# A nanobody against a BrnT family toxin

The starting design is a 125-residue nanobody (VHH) modelled against a bacterial toxin of the BrnT family. All structures and binding effects here are model predictions, and experiments might show something different.

Target sequence: MVYKGRQITFEEACSTFFDDYAVTIEDIGHYDEQRLLTTGMSKDFRLLTVVWVESNDTFRLITAFEPTKDQQRRYEYAKRNS

Starting nanobody: QVQLQESGGGLVQAGGSLRLSCAASGHTDNLRIMGWFRQAPGKEREFVGAIFISDGSPSYADSVKDRFTISRDNAKNTVYLEMNNLKPEDTAVYYCAAIKALERTGRSVTVKIYWGQGTQVTVSS

In silico complex, binder last:
Amino acid sequence: MVYKGRQITFEEACSTFFDDYAVTIEDIGHYDEQRLLTTGMSKDFRLLTVVWVESNDTFRLITAFEPTKDQQRRYEYAKRNS
Amino acid sequence: QVQLQESGGGLVQAGGSLRLSCAASGHTDNLRIMGWFRQAPGKEREFVGAIFISDGSPSYADSVKDRFTISRDNAKNTVYLEMNNLKPEDTAVYYCAAIKALERTGRSVTVKIYWGQGTQVTVSS
């Protein structure tokens, strides 16, 4: 996956979960599994939205991409009011 | 299966230093991230820092980034946490964690987090 001319690696996507300000919401519209969206700052200092599913003691990273404007605003609001 | 063994915890006075070690053994193929979390009594477990195996780059929680350093042994099975200028609020059980990539299904990747048993760090004033 490429974002701003640079590939988003599995490791960079995982790094968003270490951001204390990361925001996670349910991805409505995927009825065959309950997908989650996490928006957080990556280790490479860019904001990413990561799509994932939790299962027992593992989780599956599906994709990552540039946050929408709404996702970015939600992250910035949560960080300011933490 | 991955086993993580922490060592180096103990009692130290405020302003002091400690070095924690985490040795990984077992099926250590496809470990991608190794790091440290901590949990004080009555608090939620919190991120401390991690090292990314592919490029050796570190990441730190804001509360520790000027005082703690995470590094990796050249053998790549041991990760260290050097803690300097310790404060009473750093008192916690420190857990080593590792993220392993288990399998790939299409473009998605399934991962598992492994945890060590923890090592106590106590900082007295």
């Amino acid at each position: 996956m490429v974002y701003k001319g640079r590939q988003i690696t599995f490791e960079e996507a995982c790094s968003t979960f270490f951001d204390d300000y990361a925001v996670t919401i349910e991805d409505i519209g995927h009825y065959d599994e309950q997908r989650l969206l996490t928006t957080g700052m990556s280790k490479d200092f860019r904001l990413l939205t990561v799509v994932w599913v939790e299962s027992n003691d593992t989780f599956r990273l599906i994709t990552a991409f540039e946050p929408t404007k709404d996702q970015q605003r939600r992250y910035e609001y949560a960080k300011r009011n933490s | 299966q991955v086993q993580l063994q922490e060592s180096g915890g103990g009692l130290v006075q405020a302003g002091g230093s400690l070095r924690l070690s985490c040795a990984a053994s077992g099926h250590t193929d496809n470990l991608r991230i190794m790091g440290w979390f901590r949990q004080a009594p009555g608090k939620e477990r919190e991120f401390v820092g991690a090292i990314f195996i592919s490029d050796g780059s570190p990441s730190y929680a804001d509360s520790v980034k000027d005082r703690f350093t995470i590094s990796r042994d050249n053998a790549k099975n041991t990760v260290y946490l050097e803690m300097n200028n310790l404060k009473p609020e750093d008192t916690a059980v420190y857990y080593c964690a590792a993220i392993k990539a288990l399998e790939r299904t299409g473009r998605s990747v399934t991962v598992k987090i492994y945890w060590g048993q923890g090592t106590q760090v106590t900082v007295s004033s």

Numbering runs sequentially along each chain and follows no antibody scheme. The nanobody covers a helical face of the target and a nearby strand. On the helical face, target Phe18 is surrounded by binder Ile33 (CDR1), Phe37 and Phe47 (framework), Ala50 and Phe52 (CDR2), and Ile99 (CDR3). Further along CDR3, Val109 and Val111 form backbone hydrogen bonds with target Leu61 and Phe59. Salt bridges link binder Arg32, Asp55 and Lys112 to target Glu11, Lys43 and Asp57, respectively.

Each variant carries mutations in the nanobody and is compared with its parent, the best design up to that point.

## The Phe18 patch and the strand pairing

In Ile33Asn/Ala50Val/Asp55Ser/Val111Ala, the first two sites originally touch target Phe18, Asp55 pairs with target Lys43, and Val111 rests on target Phe10 and Phe59. The variant comes out far behind in the prediction, and the model cannot place it reliably. Disturbing both hydrophobic regions at once may be too much, though no single mutation can be blamed.

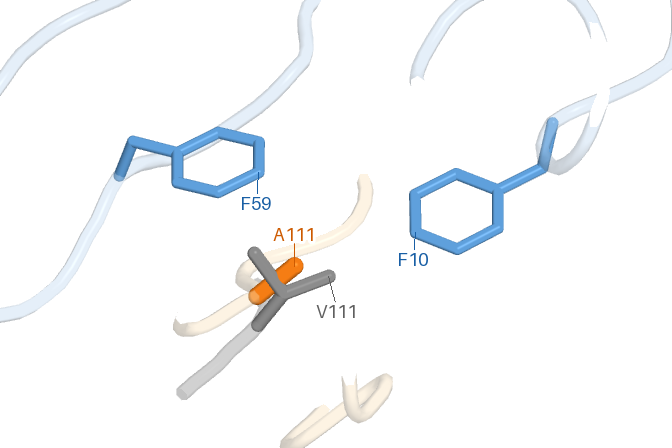
Val111Ala beside target Phe10 and Phe59, with the old side chain in gray, the new one in orange and target residues in blue. Dashes in these pictures mark polar contacts in a single prediction; only those that persist from model to model count as bonds in the text.

Phe52Gly/Leu102Tyr replaces a ring that spans target Glu11, Ser15, Phe18 and Lys43, and a CDR3 leucine that grazes target Thr58. A weaker binder is expected. Tyr102 settles against Thr58, but Gly52 holds no lasting contact and the nanobody shifts: its Phe47 and Ala50 give way to Ala97 and Trp115 at target Phe18. The ring at 52 probably helps set the orientation.

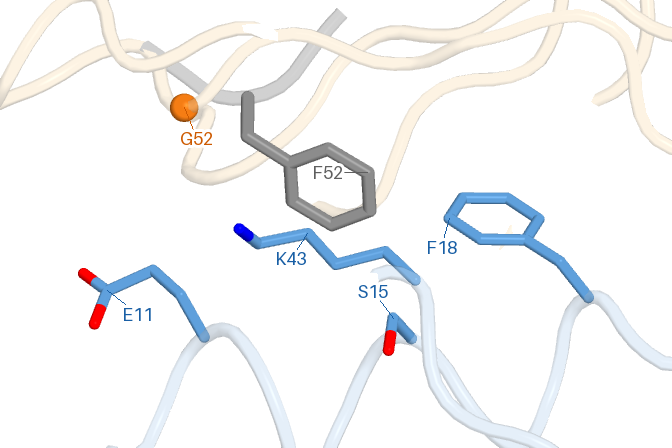
Phe52Gly with target Glu11, Ser15, Phe18 and Lys43.

Ile33Tyr/Ile99Pro changes two isoleucines that lie against target Phe18. The pair is predicted to destabilize the complex, and no dependable binding geometry emerges. Tyrosine may crowd the patch, or proline may distort CDR3.

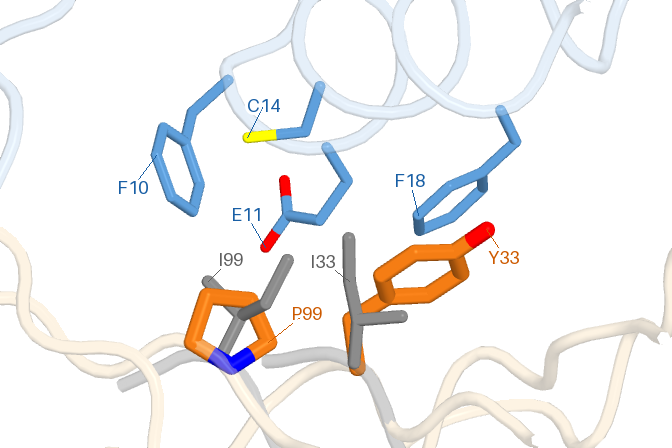
Ile33Tyr/Ile99Pro laid onto the parent's pose, with target Phe10, Glu11, Cys14 and Phe18.

Ser57Ala/Val109Pro alters a CDR2 serine that brushes target Lys43, and the valine that touches target Phe10 and bonds to the backbone of target Leu61. The prediction puts it far behind, with its placement uncertain. Proline has no backbone NH to donate, so broken strand pairing is the likely cause.

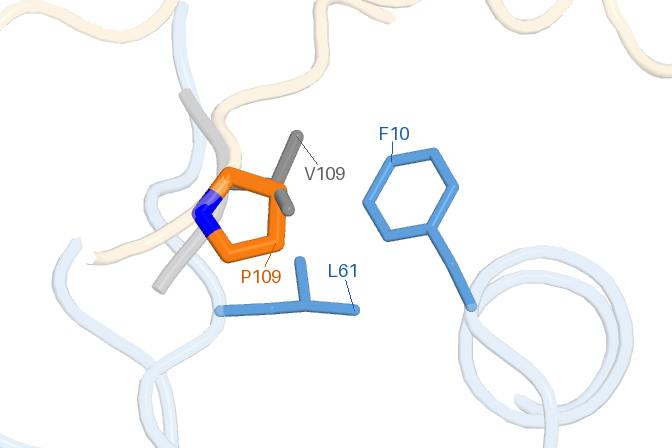
Val109Pro with target Phe10 and Leu61.

## The charged rim

In Ser54Pro/Asp55Glu, the original serine just reaches target Glu11 and the aspartate forms the salt bridge to target Lys43. This variant comes out behind in the prediction. Glu55 keeps the bridge, while Pro54 has no stable contact. So small a change in contacts explains little, although proline could strain the CDR2 turn.

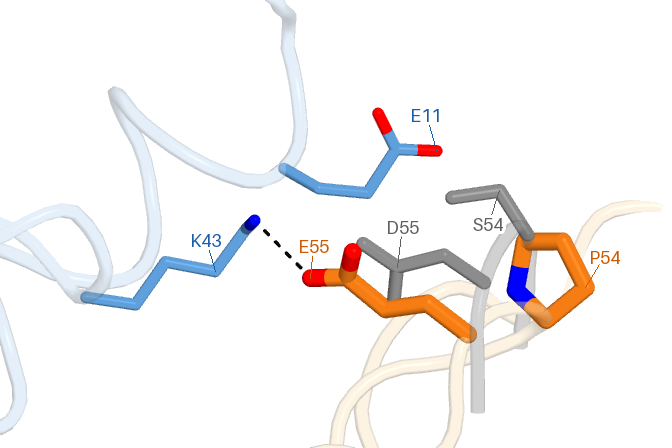
Ser54Pro/Asp55Glu with target Glu11 and Lys43.

Thr110Pro/Lys112Arg falls along the strand, where Thr110 skims target Thr58, Phe59 and Arg60, and Lys112 touches target Thr58 and pairs with target Asp57. It is expected to be a weaker binder. Pro110 meets Arg60 and binder Ala101 reaches target Phe10, but Arg112 retains only the Thr58 contact. Keeping the positive charge does not preserve the salt bridge here, and that loss may contribute.

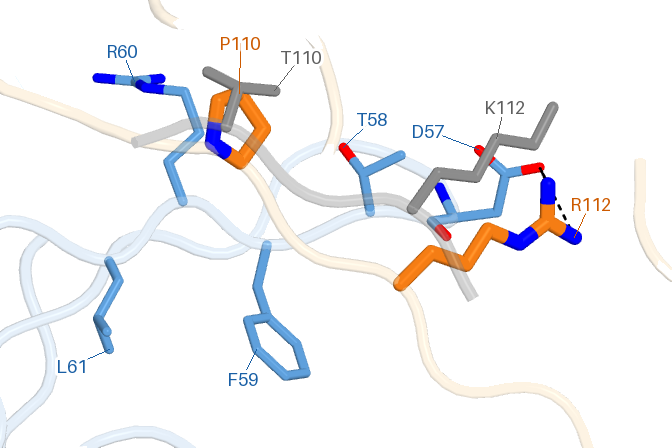
Thr110Pro/Lys112Arg along target Asp57 through Leu61.

## Around target Phe10 and Glu11

Phe52Tyr/Val109Ile enlarges both the ring across target Glu11, Ser15, Phe18 and Lys43 and the valine on target Phe10. The mutations are predicted to stabilize the complex, and this variant becomes the parent. Tyr52 lies on Ser15, Phe18 and Lys43, while Ile109 keeps the Phe10 contact and the backbone bond to target Leu61. No new contact explains the gain, but slightly larger side chains of similar shape may fill the space better.

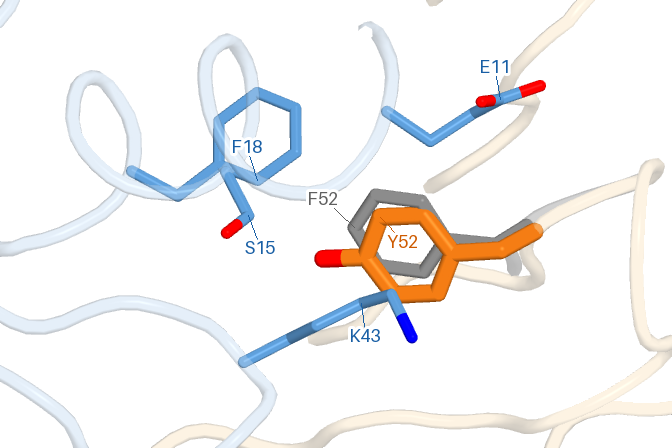
Phe52Tyr with target Glu11, Ser15, Phe18 and Lys43.

Arg32Leu/Arg104Glu/Ser108Gln/Val111Met comes next. Arg32 touches target Phe10 and pairs with target Glu11, Arg104 has no settled contact, Ser108 lies against target Arg60, and Val111 sits on target Phe10 and Phe59. The variant comes out ahead in the prediction, and all four mutations carry forward.

Leu32 gives up the salt bridge, while binder Ser54 gains a hydrogen bond to Glu11 and Ile33 reaches target Cys14. Glu104 rests on Phe10, Gln108 hydrogen-bonds to Arg60 and touches target Ile62, and Met111 covers Phe59 and target Leu61 with its backbone bond intact. A closer fit along the strand plausibly outweighs the lost charge pair, though the credit cannot be divided.

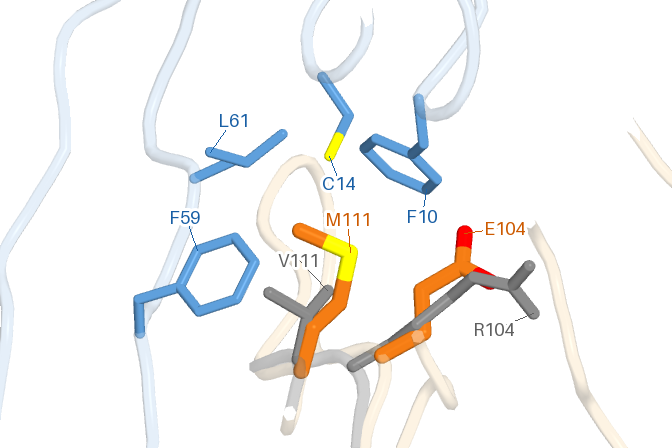
Arg104Glu and Val111Met with target Phe10, Cys14, Phe59 and Leu61.

In Leu32Ile/Tyr52Leu/Thr110Trp/Lys112Tyr, the parent's Leu32 grazes target Glu11, Tyr52 spans the helical face, Thr110 skims the strand and Lys112 pairs with target Asp57. A much weaker binder is expected. Ile32 reaches target Phe10 and Trp110 spreads over the strand, but Leu52 leaves target Ser15 and Phe18, and Tyr112 touches Asp57 without a charge to match it. The nanobody shifts, losing polar links to target Glu11 and Lys43. As with glycine, removing the ring at 52 may loosen the orientation.

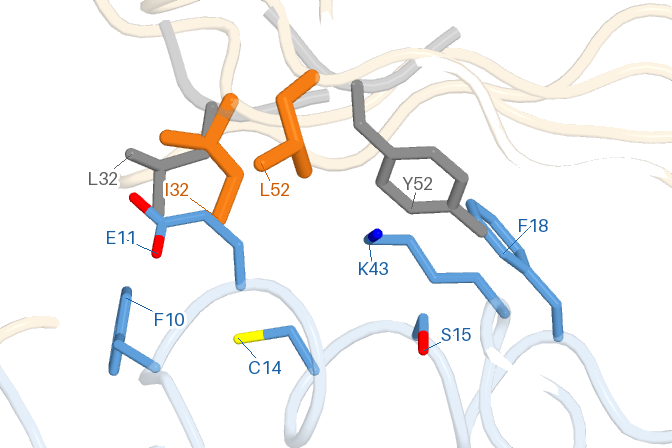
Leu32Ile and Tyr52Leu with target Phe10, Glu11, Ser15, Phe18 and Lys43.

Leu32Lys/Asp55Phe/Glu104Asp/Ile109Val changes the leucine near target Glu11, the partner of target Lys43, and two residues on target Phe10, of which Ile109 also touches target Leu61 in this parent. The set is predicted to destabilize the complex substantially. Lys32 restores a salt bridge to Glu11, but Phe55 hardly reaches Lys43, Asp104 leaves Phe10, and Val109 retains its backbone bond to Leu61 without the packing. Thinner cover around Phe10 and Leu61 may cost more than the new bridge returns.

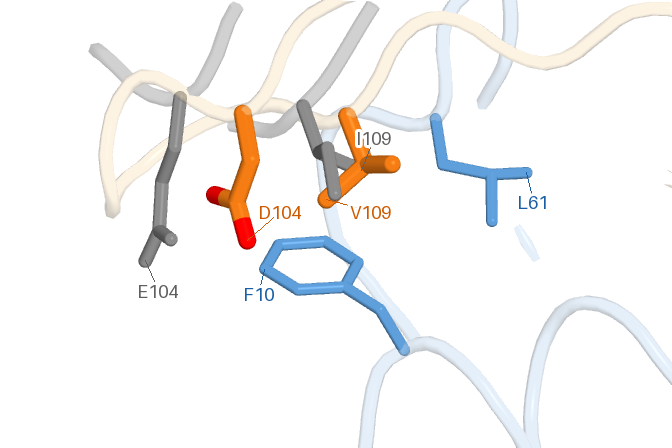
Glu104Asp and Ile109Val with target Phe10 and Leu61.

Leu32Ser/Ser54Glu concerns two neighbours of target Glu11: the leucine brushes it and the serine hydrogen-bonds to it. The result falls behind the parent in the prediction. Ser32 stays marginal, and Glu54 bonds to Glu11 through its backbone while bringing a negative side chain close to it. Repulsion between the carboxylates is a plausible cause.

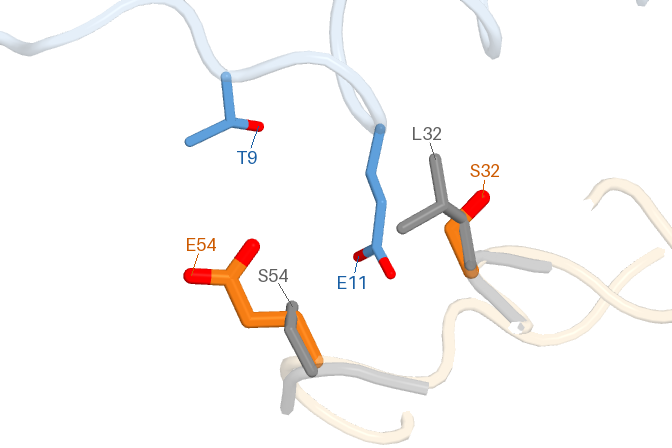
Leu32Ser/Ser54Glu with target Thr9 and Glu11.

## Where the helical face meets the strand

In Ile33Glu/Gln108Met, the isoleucine starts out against target Glu11, Cys14 and Phe18, and the glutamine bonds to target Arg60 and touches target Ile62. This is expected to be a far weaker binder. Glu33 lies on target Ser15 and Phe18, and Met108 touches Arg60 without the hydrogen bond. Binder Ser57 and Ser59 engage target Lys43 in place of Asp55. A charge in the hydrophobic patch is probably costly, and the missing Arg60 bond may add to the penalty.

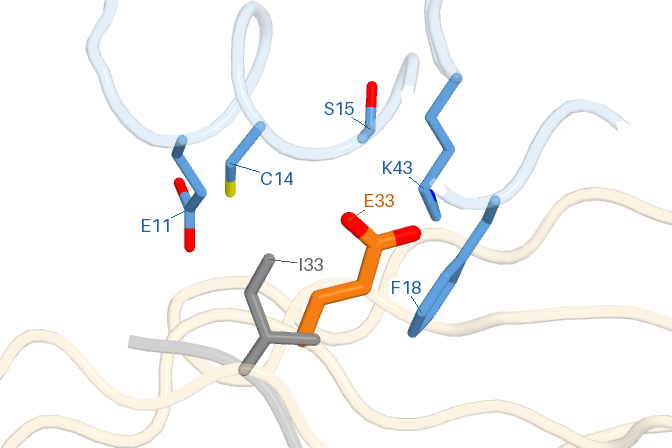
Ile33Glu with target Glu11, Cys14, Ser15, Phe18 and Lys43.

Arg107Tyr/Gln108Glu/Ile109Leu/Met111Val reworks CDR3. Arg107 lightly touches target Phe10 and Ile62, Gln108 bonds to target Arg60, and Ile109 and Met111 both press on target Leu61. The prediction places the variant behind its parent. Tyr107 remains peripheral, Glu108 forms a salt bridge with Arg60, and Val111 touches target Cys14 and Phe59. The backbone bonds survive, but neither Leu109 nor Val111 packs against Leu61, which may outweigh the added bridge.

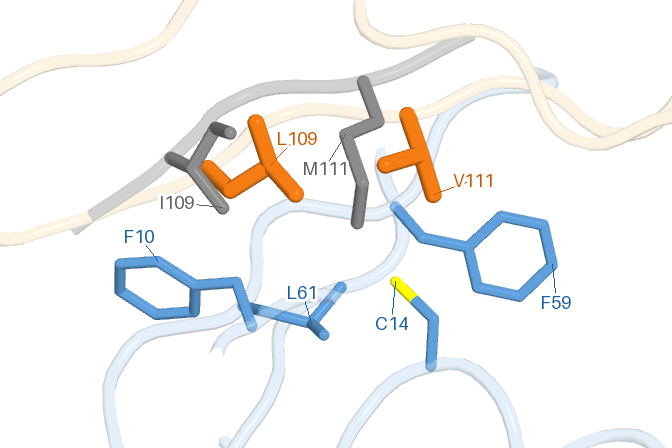
Ile109Leu and Met111Val with target Phe10, Cys14, Phe59 and Leu61.

Met111Ala/Ile113Leu changes two residues lying on target Phe59, the methionine also reaching target Leu61. Together they are predicted to destabilize the complex. Ala111 keeps its backbone bond and Phe59 contact but falls short of Leu61, Leu113 moves to target Phe18, and the bridge from binder Asp55 to target Lys43 lapses. The result again suggests that position 111 benefits from length.

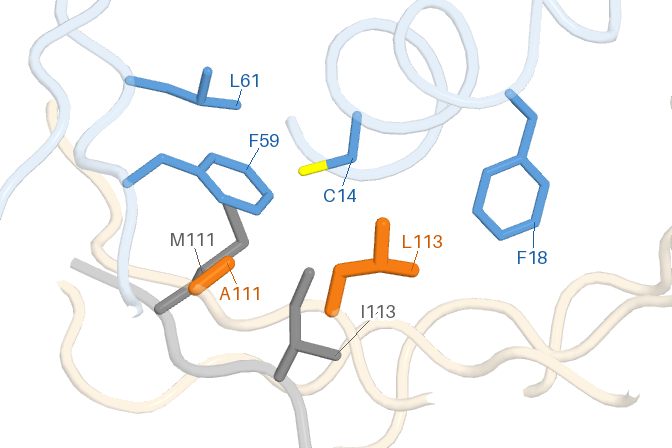
Met111Ala/Ile113Leu with target Cys14, Phe18, Phe59 and Leu61.

Ile53Gly/Arg107Asp replaces a CDR2 isoleucine with no consistent target contact and the arginine that skims target Phe10 and Ile62. A stronger binder is expected, and it becomes the parent. The Gly53 backbone hydrogen-bonds to target Glu11, and Asp107 loosely approaches target Val2, Tyr3 and Lys4. Glycine may let the turn adjust, and aspartate may suit the nearby lysine, although no salt bridge forms. The gain comes even though binder Asp55 loses target Lys43 and Ile113 leaves target Phe59.

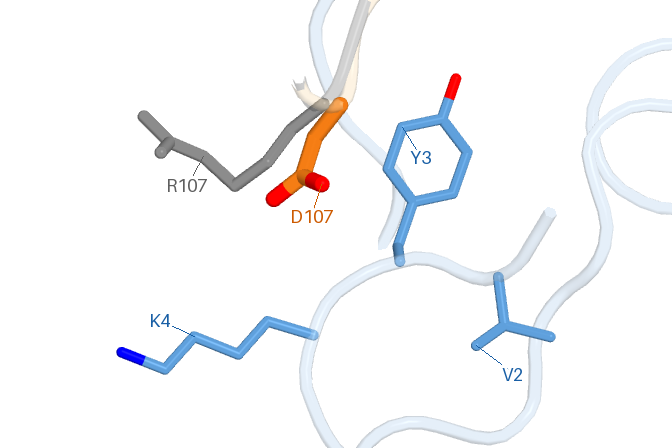
Arg107Asp with target Val2, Tyr3 and Lys4.

In Ile33Leu/Ile99Val/Ile109Phe/Lys112Glu, the parent's Ile33 and Ile99 both touch target Cys14 and Phe18, Ile109 lies on target Phe10 and Leu61, and Lys112 pairs with target Asp57. The variant comes out far behind in the prediction. Leu33 keeps only Phe18, Val99 only Cys14, and binder Ala50 and Tyr52 also leave Phe18. Phe109 trades its Leu61 packing for target Met1, and Glu112 loses the salt bridge. Looser packing and the reversed charge probably both matter.

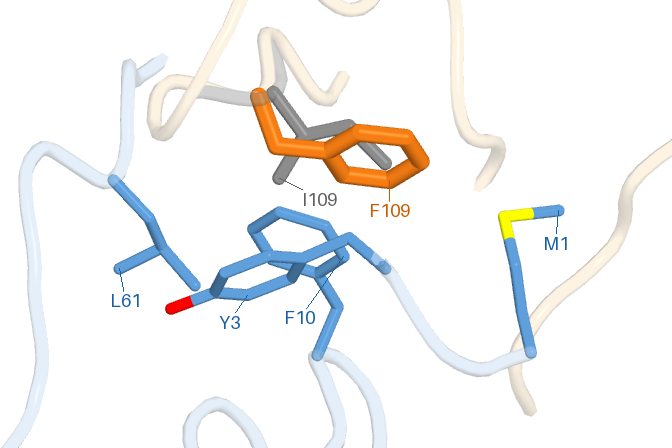
Ile109Phe with target Met1, Tyr3, Phe10 and Leu61.

## The whole interface

The best design carries Arg32Leu/Phe52Tyr/Ile53Gly/Arg104Glu/Arg107Asp/Ser108Gln/Val109Ile/Val111Met. It comes out far ahead of the starting nanobody in the prediction, with a confidently modelled interface. Some like charges remain close together: binder Glu46 near target Asp20, and binder Asp55 near target Glu11.

Final nanobody: QVQLQESGGGLVQAGGSLRLSCAASGHTDNLLIMGWFRQAPGKEREFVGAIYGSDGSPSYADSVKDRFTISRDNAKNTVYLEMNNLKPEDTAVYYCAAIKALEETGDQITMKIYWGQGTQVTVSS

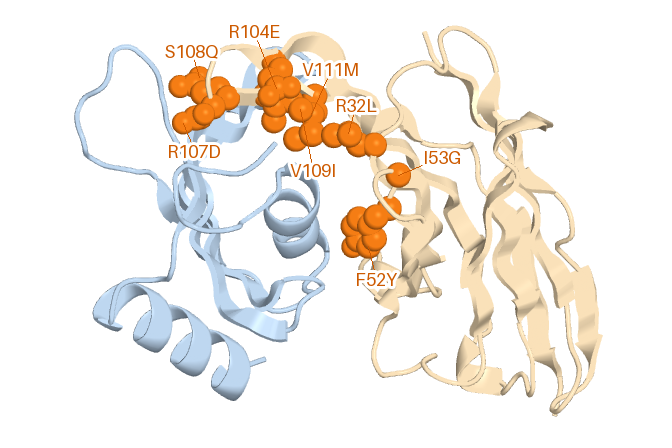
The final complex, with the target in pale blue, the binder in pale orange and side chains that differ from the start as orange spheres.

## What the target wants

Since the mutations come in groups, these preferences are inferred from patterns. The predictions favor a close hydrophobic fit around target Cys14 and Phe18, with isoleucines at binder 33 and 99, an aromatic ring at 52, and support from Phe37, Phe47 and Ala50. Along the strand, they favor intact backbone bonds from binder Ile109 and Met111, whose side chains both reach target Leu61, with Ile109 and Glu104 covering target Phe10.

At the rim, the favored arrangement has binder Gly53 and Ser54 hydrogen-bonding to target Glu11, Gln108 bonding to target Arg60, Lys112 pairing with target Asp57, and Asp107 near the target's N-terminus. Salt bridges from binder 32 and 55 appear dispensable.

The predictions argue against proline in the paired stretch of CDR3, polar or bulky replacements at 33, loss of the ring at 52, shorter side chains at 111, an acid at 54, and giving up hydrophobic packing to gain a salt bridge.